# Mutating a minibinder against the thioesterase THEM4

The target was acyl-coenzyme A thioesterase THEM4 from Bacteroidales.

Target sequence: MKKIINPWIDTQGFNCIACCPTNKQGLHLEFFEEGDDIFTRWKPDDNFQGWMDTLHGGIQALLIDETAGWVVCRKLQTTGVTSKMEIQYLKPVSTKLDHLTVRARIARTMRNLAFIDAEVYDSDGTVCTKASLLFFCASKEKAAKELGFTACEVEE

Starting binder sequence: RTQEEKQALADYIVYAIRENGGELYASDFDFDFDTDDPDLQEVIRLAGEKNGETYESVAEKIRRAFQ

All structures and binding outcomes here were predicted by computer, not measured.

## Step 1: R1E

In the prediction, R1E appeared highly beneficial to binding. The binder's N-terminal arginine had placed its positive charge close to that of target R111. Glutamate formed a salt bridge with R111 and rested against target M110, while binder D28 gained a backbone hydrogen bond to target N112. Relief of charge repulsion probably accounted for much of the improvement. This variant became the incumbent, the best design so far and the base for the next mutation.

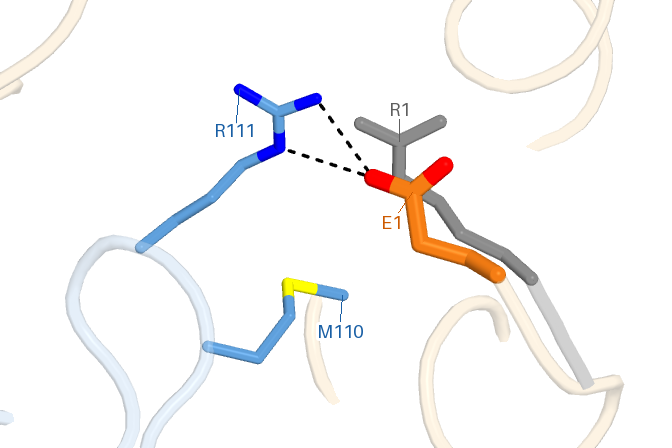
R1E beside target M110 and R111, with the old side chain in gray, the new one in orange and target residues in blue. Dashes in these pictures mark polar contacts in a single prediction; the text follows the consensus of the predictions, so the two can differ.

## Step 2: Y12F

Predicted affinity for the Y12F variant went up. In the binder's first helix, both rings lay against target N112 and F136, and elsewhere binder D30 gained packing against N112. Phenylalanine is tyrosine without the hydroxyl, a group that can be costly to bury without a partner. That may have mattered here, although the ring's unchanged neighbors left the cause uncertain. Y12F joined R1E in the incumbent.

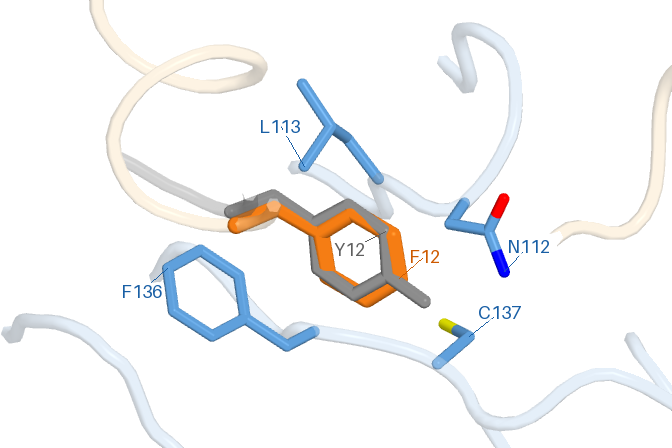
Y12F with target N112, L113, F136 and C137.

## Step 3: F29V

Adding F29V to the binder was predicted to make binding much weaker. This loop residue only grazed target N112 and S139 in either form, and binder L9 and F12 even gained contacts with target R111 and L113, respectively. The contacts therefore did not explain the loss. The large ring may have supported the binder's own fold. The incumbent kept F29.

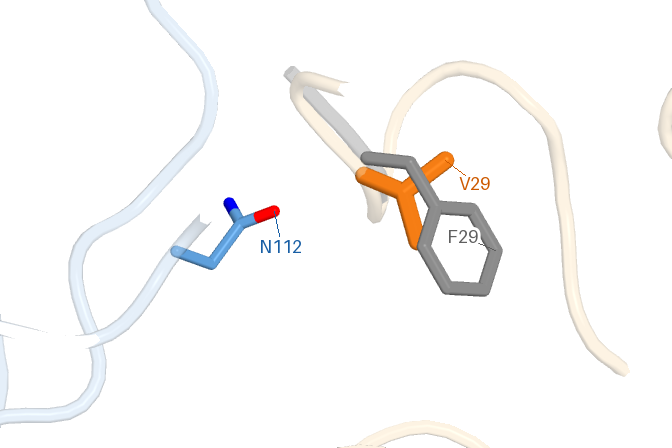
F29V near target N112.

## Step 4: E4Q and A8V

According to the prediction, E4Q and A8V together made the binder far worse at holding the target. Both lay in the first helix. Neutral glutamine gave up the salt bridge from binder E4 to target R108 and found no lasting partner. Valine pressed against target L113 and L134, which alanine had hardly reached, and binder L9 gained contact with target R111. Lost charge pairing or a poorly fitting branched side chain could have been responsible, but the step did not separate them. Neither mutation was kept.

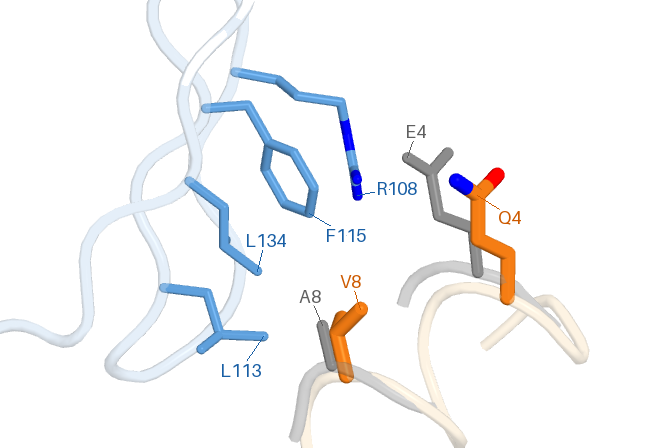
E4Q and A8V with target R108, L113, F115 and L134.

## Step 5: S27H

Set against the incumbent, S27H came out about equivalent in predicted binding. Like serine, histidine at this binder loop position made a backbone hydrogen bond to target S139 and leaned on target E141. A bond made through the backbone can survive a change of side chain, which probably explained the tolerance. S27 stayed.

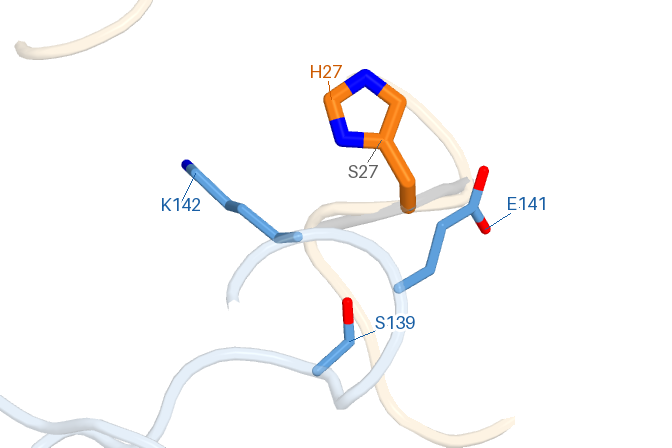
S27H alongside target S139, E141 and K142.

## Step 6: L40W

L40W appeared highly detrimental to modelled binding. From the binder's second helix, tryptophan touched target R111 as leucine had, but other contacts shifted. Binder E4 lost its salt bridge to target R108, and binder D30 its packing against target N112. Binder L9 reached target R111 and L113, and binder F12 also reached L113. The bulky indole may have displaced the binder in a way these additions could not offset. The incumbent retained L40.

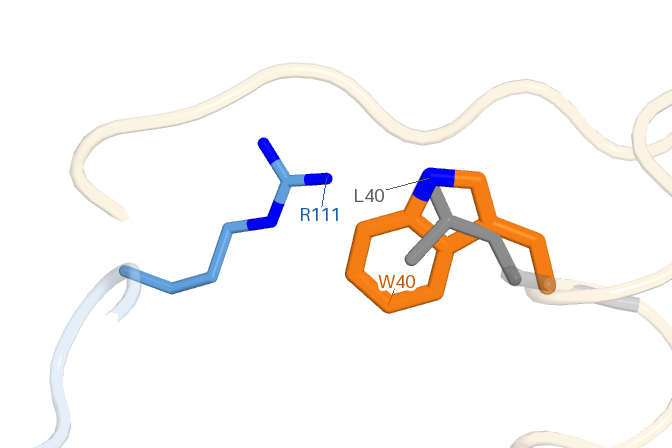
L40W next to target R111.

## Step 7: E5I

Predicted affinity for the E5I variant stayed about the same. In the first helix, glutamate had paired with target R108 while lying against target M110 and F115. Isoleucine packed against all of them but could form no salt bridge.

Binder E4 also lost its bridge to R108, and binder L9 and L40 came away from target M110 and R111, respectively. In return, binder A8 met target L113, and binder D30 gained packing with R111 and a hydrogen bond to the backbone of target N112. Gains and losses seemed to cancel, and E5I was not carried forward.

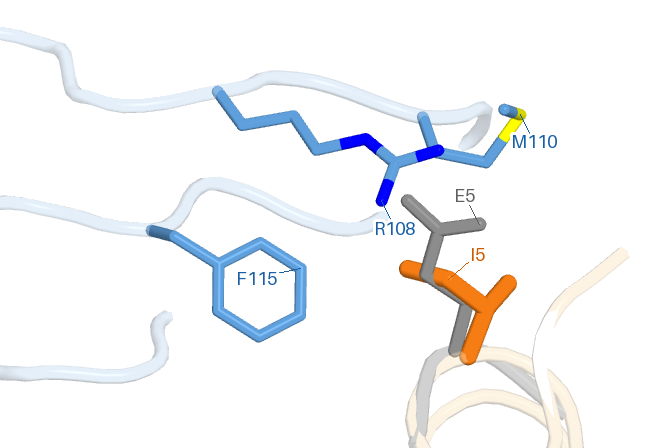
E5I with target R108, M110 and F115.

## Step 8: D30H

Introducing D30H was expected to make binding weaker. Aspartate in the binder loop had made a backbone hydrogen bond to target N112 and touched both N112 and S139. Histidine kept those contacts, extended its packing to target R111, C137 and A138, and hydrogen-bonded to the target backbone at R111, C137, A138 and S139. These richer contacts did not explain the decline. Losing a negative charge near a basic surface, or accommodating a ring, may have cost more than they returned. The mutation was dropped.

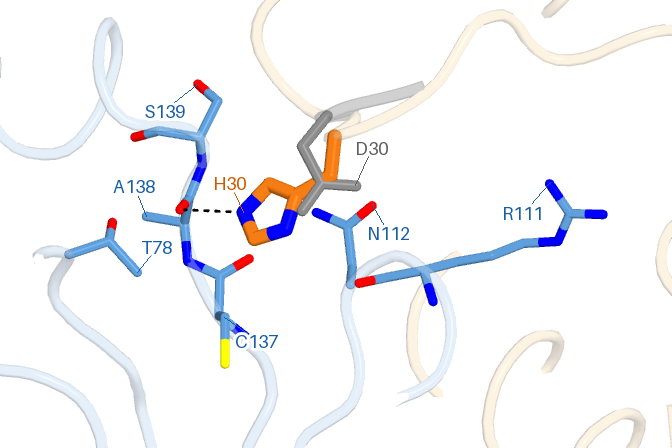
D30H among target T78, R111, N112, C137, A138 and S139.

## Step 9: N20W

By the prediction, N20W left the binder worse at holding the target. Asparagine in the first helix had only brushed target K142. Tryptophan lay against target K142 and E146, and binder E5 added packing against target R108. Covering charged residues that favor water with a large, mostly nonpolar ring may have been a poor trade. The incumbent was unchanged.

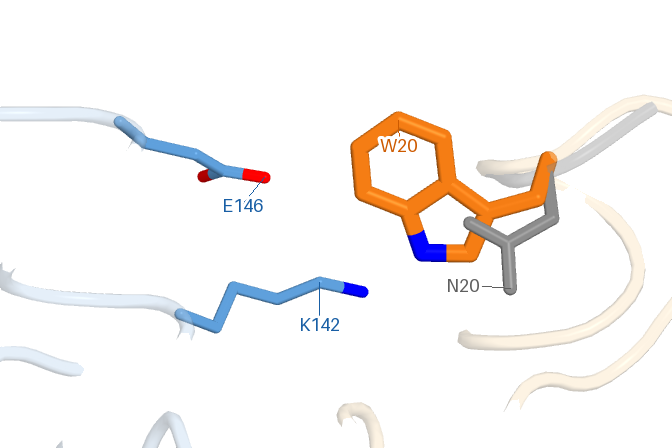
N20W beside target K142 and E146.

## Step 10: E1M and D30T

Compared with the incumbent, the variant carrying E1M and D30T was predicted to bind better. At the N-terminus, methionine stayed against target M110 but gave up the salt bridge to target R111. In the loop, threonine kept the backbone hydrogen bond and packing with target N112, though not the packing with target S139. It added hydrogen bonds to the backbone of R111 and N112 and to the N112 side chain. Binder A8 and L9 also settled against target L113.

Threonine's compact pairing of hydroxyl and methyl groups plausibly suited this target loop, but neither mutation was tested alone, so neither could take the credit. Both entered the incumbent.

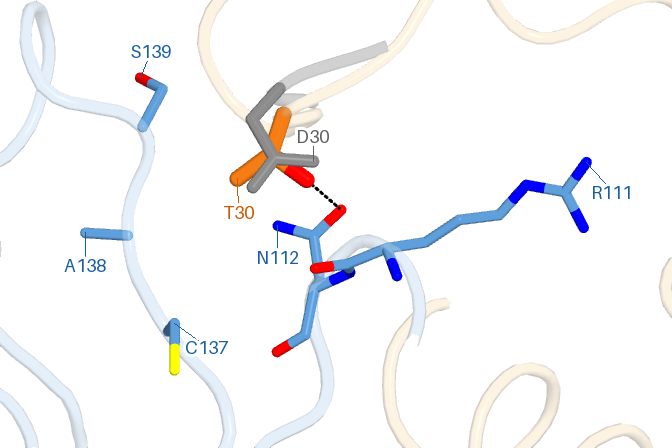
D30T with target R111, N112, C137, A138 and S139.

## Step 11: A8L

A8L appeared inconsequential for computed binding. Alanine in the first helix had touched target L113, whereas leucine reached target F115 and L134 instead. Binder L9 lost contact with L113, and the salt bridge between binder E4 and target R108 disappeared. The larger side chain seemed to exchange contacts without a net gain. Its tolerance also suggested that neither bulk at position 8 nor loss of that bridge fully explained step 4. A8 was retained.

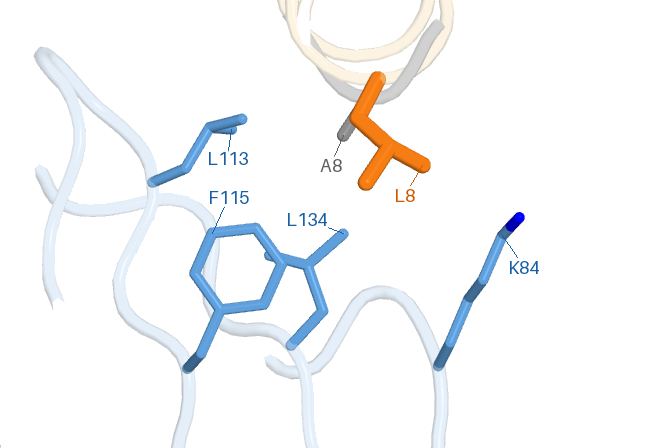
A8L near target K84, L113, F115 and L134.

## Step 12: F31W

Predicted affinity for the F31W variant was essentially unchanged. Tryptophan preserved this binder loop position's packing against target R111 and added a hydrogen bond to target N112. However, neighboring binder T30 lost hydrogen bonds to N112 while gaining contact with target S139, and binder L40 parted from R111. The new bond apparently replaced existing interactions more than it supplemented them. The incumbent kept F31.

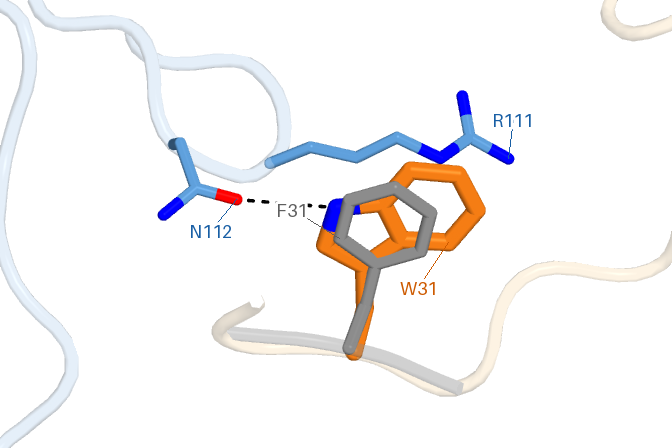
F31W beside target R111 and N112.

## Step 13: F31Y

Adding F31Y to the binder was expected to make little difference to binding. Tyrosine rested against target R111 just as phenylalanine had. Binder L9 gained contact with R111, while binder T30 lost a hydrogen bond to target N112. Aromatic rings often pack well against arginine, which may be why phenylalanine, tyrosine and tryptophan served about equally here. F31Y was not adopted.

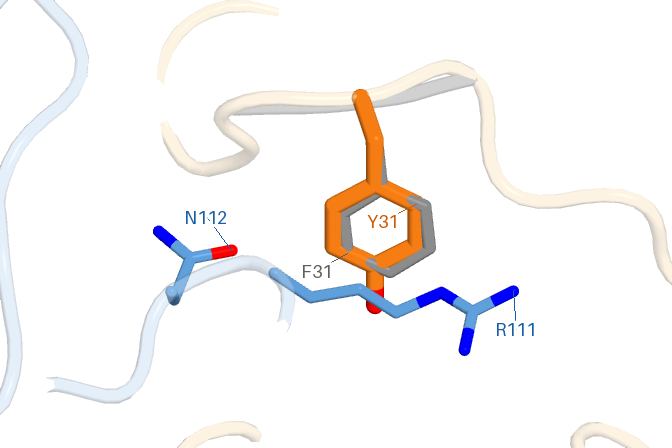
F31Y beside target R111 and N112.

## Step 14: D11Y and D28F

According to the prediction, D11Y with D28F made the binder much worse at holding the target. In the first helix, D11 had formed a salt bridge with target K84, whereas tyrosine merely skimmed target F136. In the loop, phenylalanine kept the backbone hydrogen bond from position 28 to target N112 but replaced the salt bridge to target K142 with simple packing. Binder T30 gained contact with target S139, and binder L9 lost target L113.

Depriving the lysines of their acidic partners was a likely cause, although each mutation's share remained unknown. Both aspartates stayed in the incumbent.

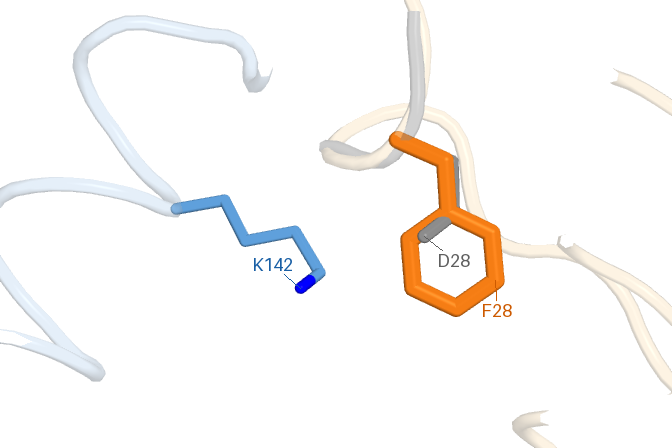
D28F next to target K142.

## Step 15: S27E

Relative to the incumbent, S27E was roughly equivalent in predicted binding. Glutamate preserved the binder loop's backbone hydrogen bond to target S139 and its packing against target E141. It gained a salt bridge with target K145 but also brought its negative charge close to that of E141. Attraction and repulsion may have balanced, and serine was again retained.

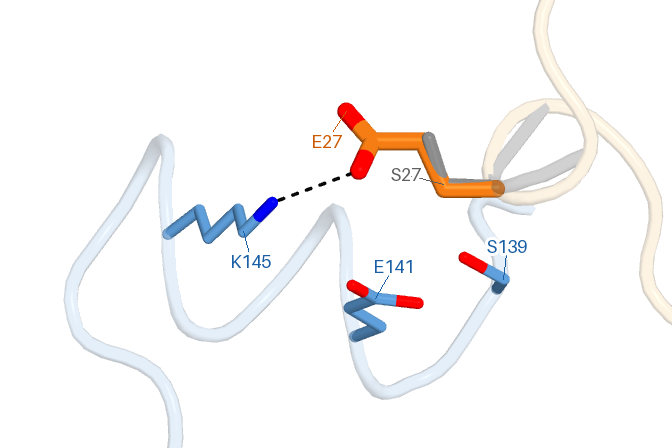
S27E with target S139, E141 and K145.

## Step 16: D28E and T30S

Together, D28E and T30S appeared detrimental to predicted binding. Both were conservative changes in the binder loop. Glutamate kept the backbone hydrogen bond to target N112 and the salt bridge to target K142, and added packing against that lysine. Serine kept threonine's hydrogen bonds but no longer packed against N112. Elsewhere, binder D11 met target F136, and binder L40 lost target R111.

The missing methyl group or the longer, more flexible acid could have caused the decline. Neither mutation was carried forward.

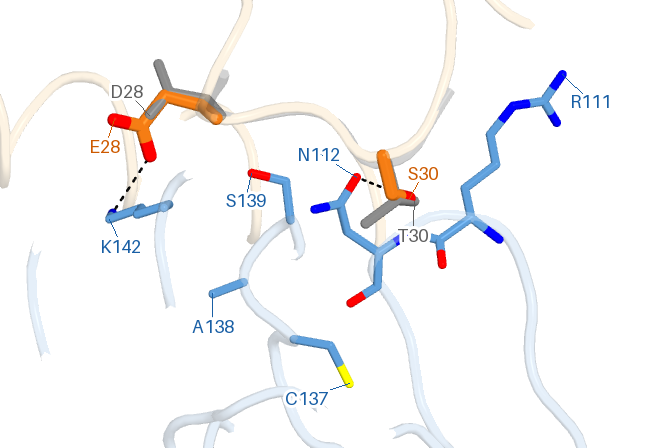
D28E and T30S with target R111, N112, C137, A138, S139 and K142.

## Step 17: Y15W

Predicted affinity for the Y15W variant remained about level. From the first helix, both rings covered target V81 and F136. Tyrosine apparently served this hydrophobic patch well enough, and the larger ring found no new partner. The incumbent kept Y15.

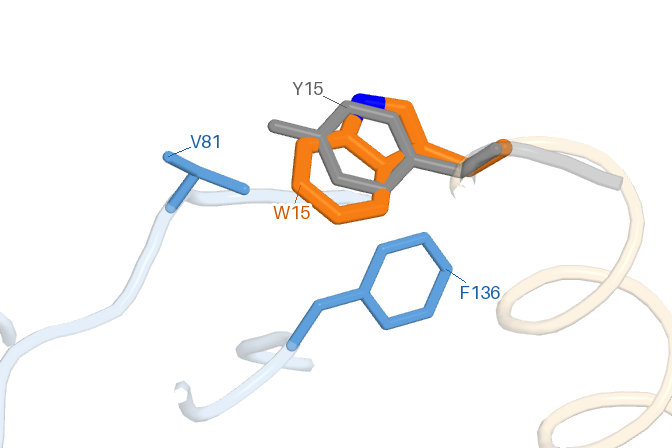
Y15W against target V81 and F136.

## The final design and what the target favored

The best design overall was the incumbent from step 10. It differed from the start by R1M, Y12F and D30T and ranked far above it in predicted binding, with a confidently modelled interface.

Final binder sequence: MTQEEKQALADFIVYAIRENGGELYASDFTFDFDTDDPDLQEVIRLAGEKNGETYESVAEKIRRAFQ

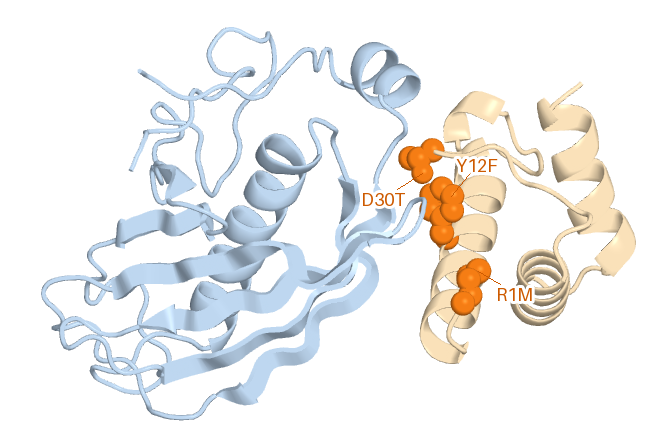
The whole final complex, with the target in pale blue, the binder in pale orange and the side chains that differ from the start as orange spheres.

Along the binder's first helix, the predictions favored nonpolar packing flanked by acids. Binder A8 and L9 met target L113, and aromatic rings at positions 12 and 15 covered target F136, with phenylalanine preferred to tyrosine at 12. Binder E4 and E5 paired with target R108, though other contacts seemed able to substitute, and binder D11 paired with target K84.

In the binder loop, the favored combination was D28 facing target K142, F29, and T30 hydrogen-bonding to target R111 and N112. Position 27 accepted varied polar side chains, and position 31 each aromatic tried. At position 1, glutamate or methionine lay against target M110 in the better designs.

The predictions argued against a positive charge at binder position 1, valine at 29, histidine at 30 and tryptophan at 20 or 40. They also disfavored the pairs E4Q with A8V, D11Y with D28F, and D28E with T30S. Overall, they favored matched charges and closely fitting side chains over extra bulk, even when that bulk added contacts.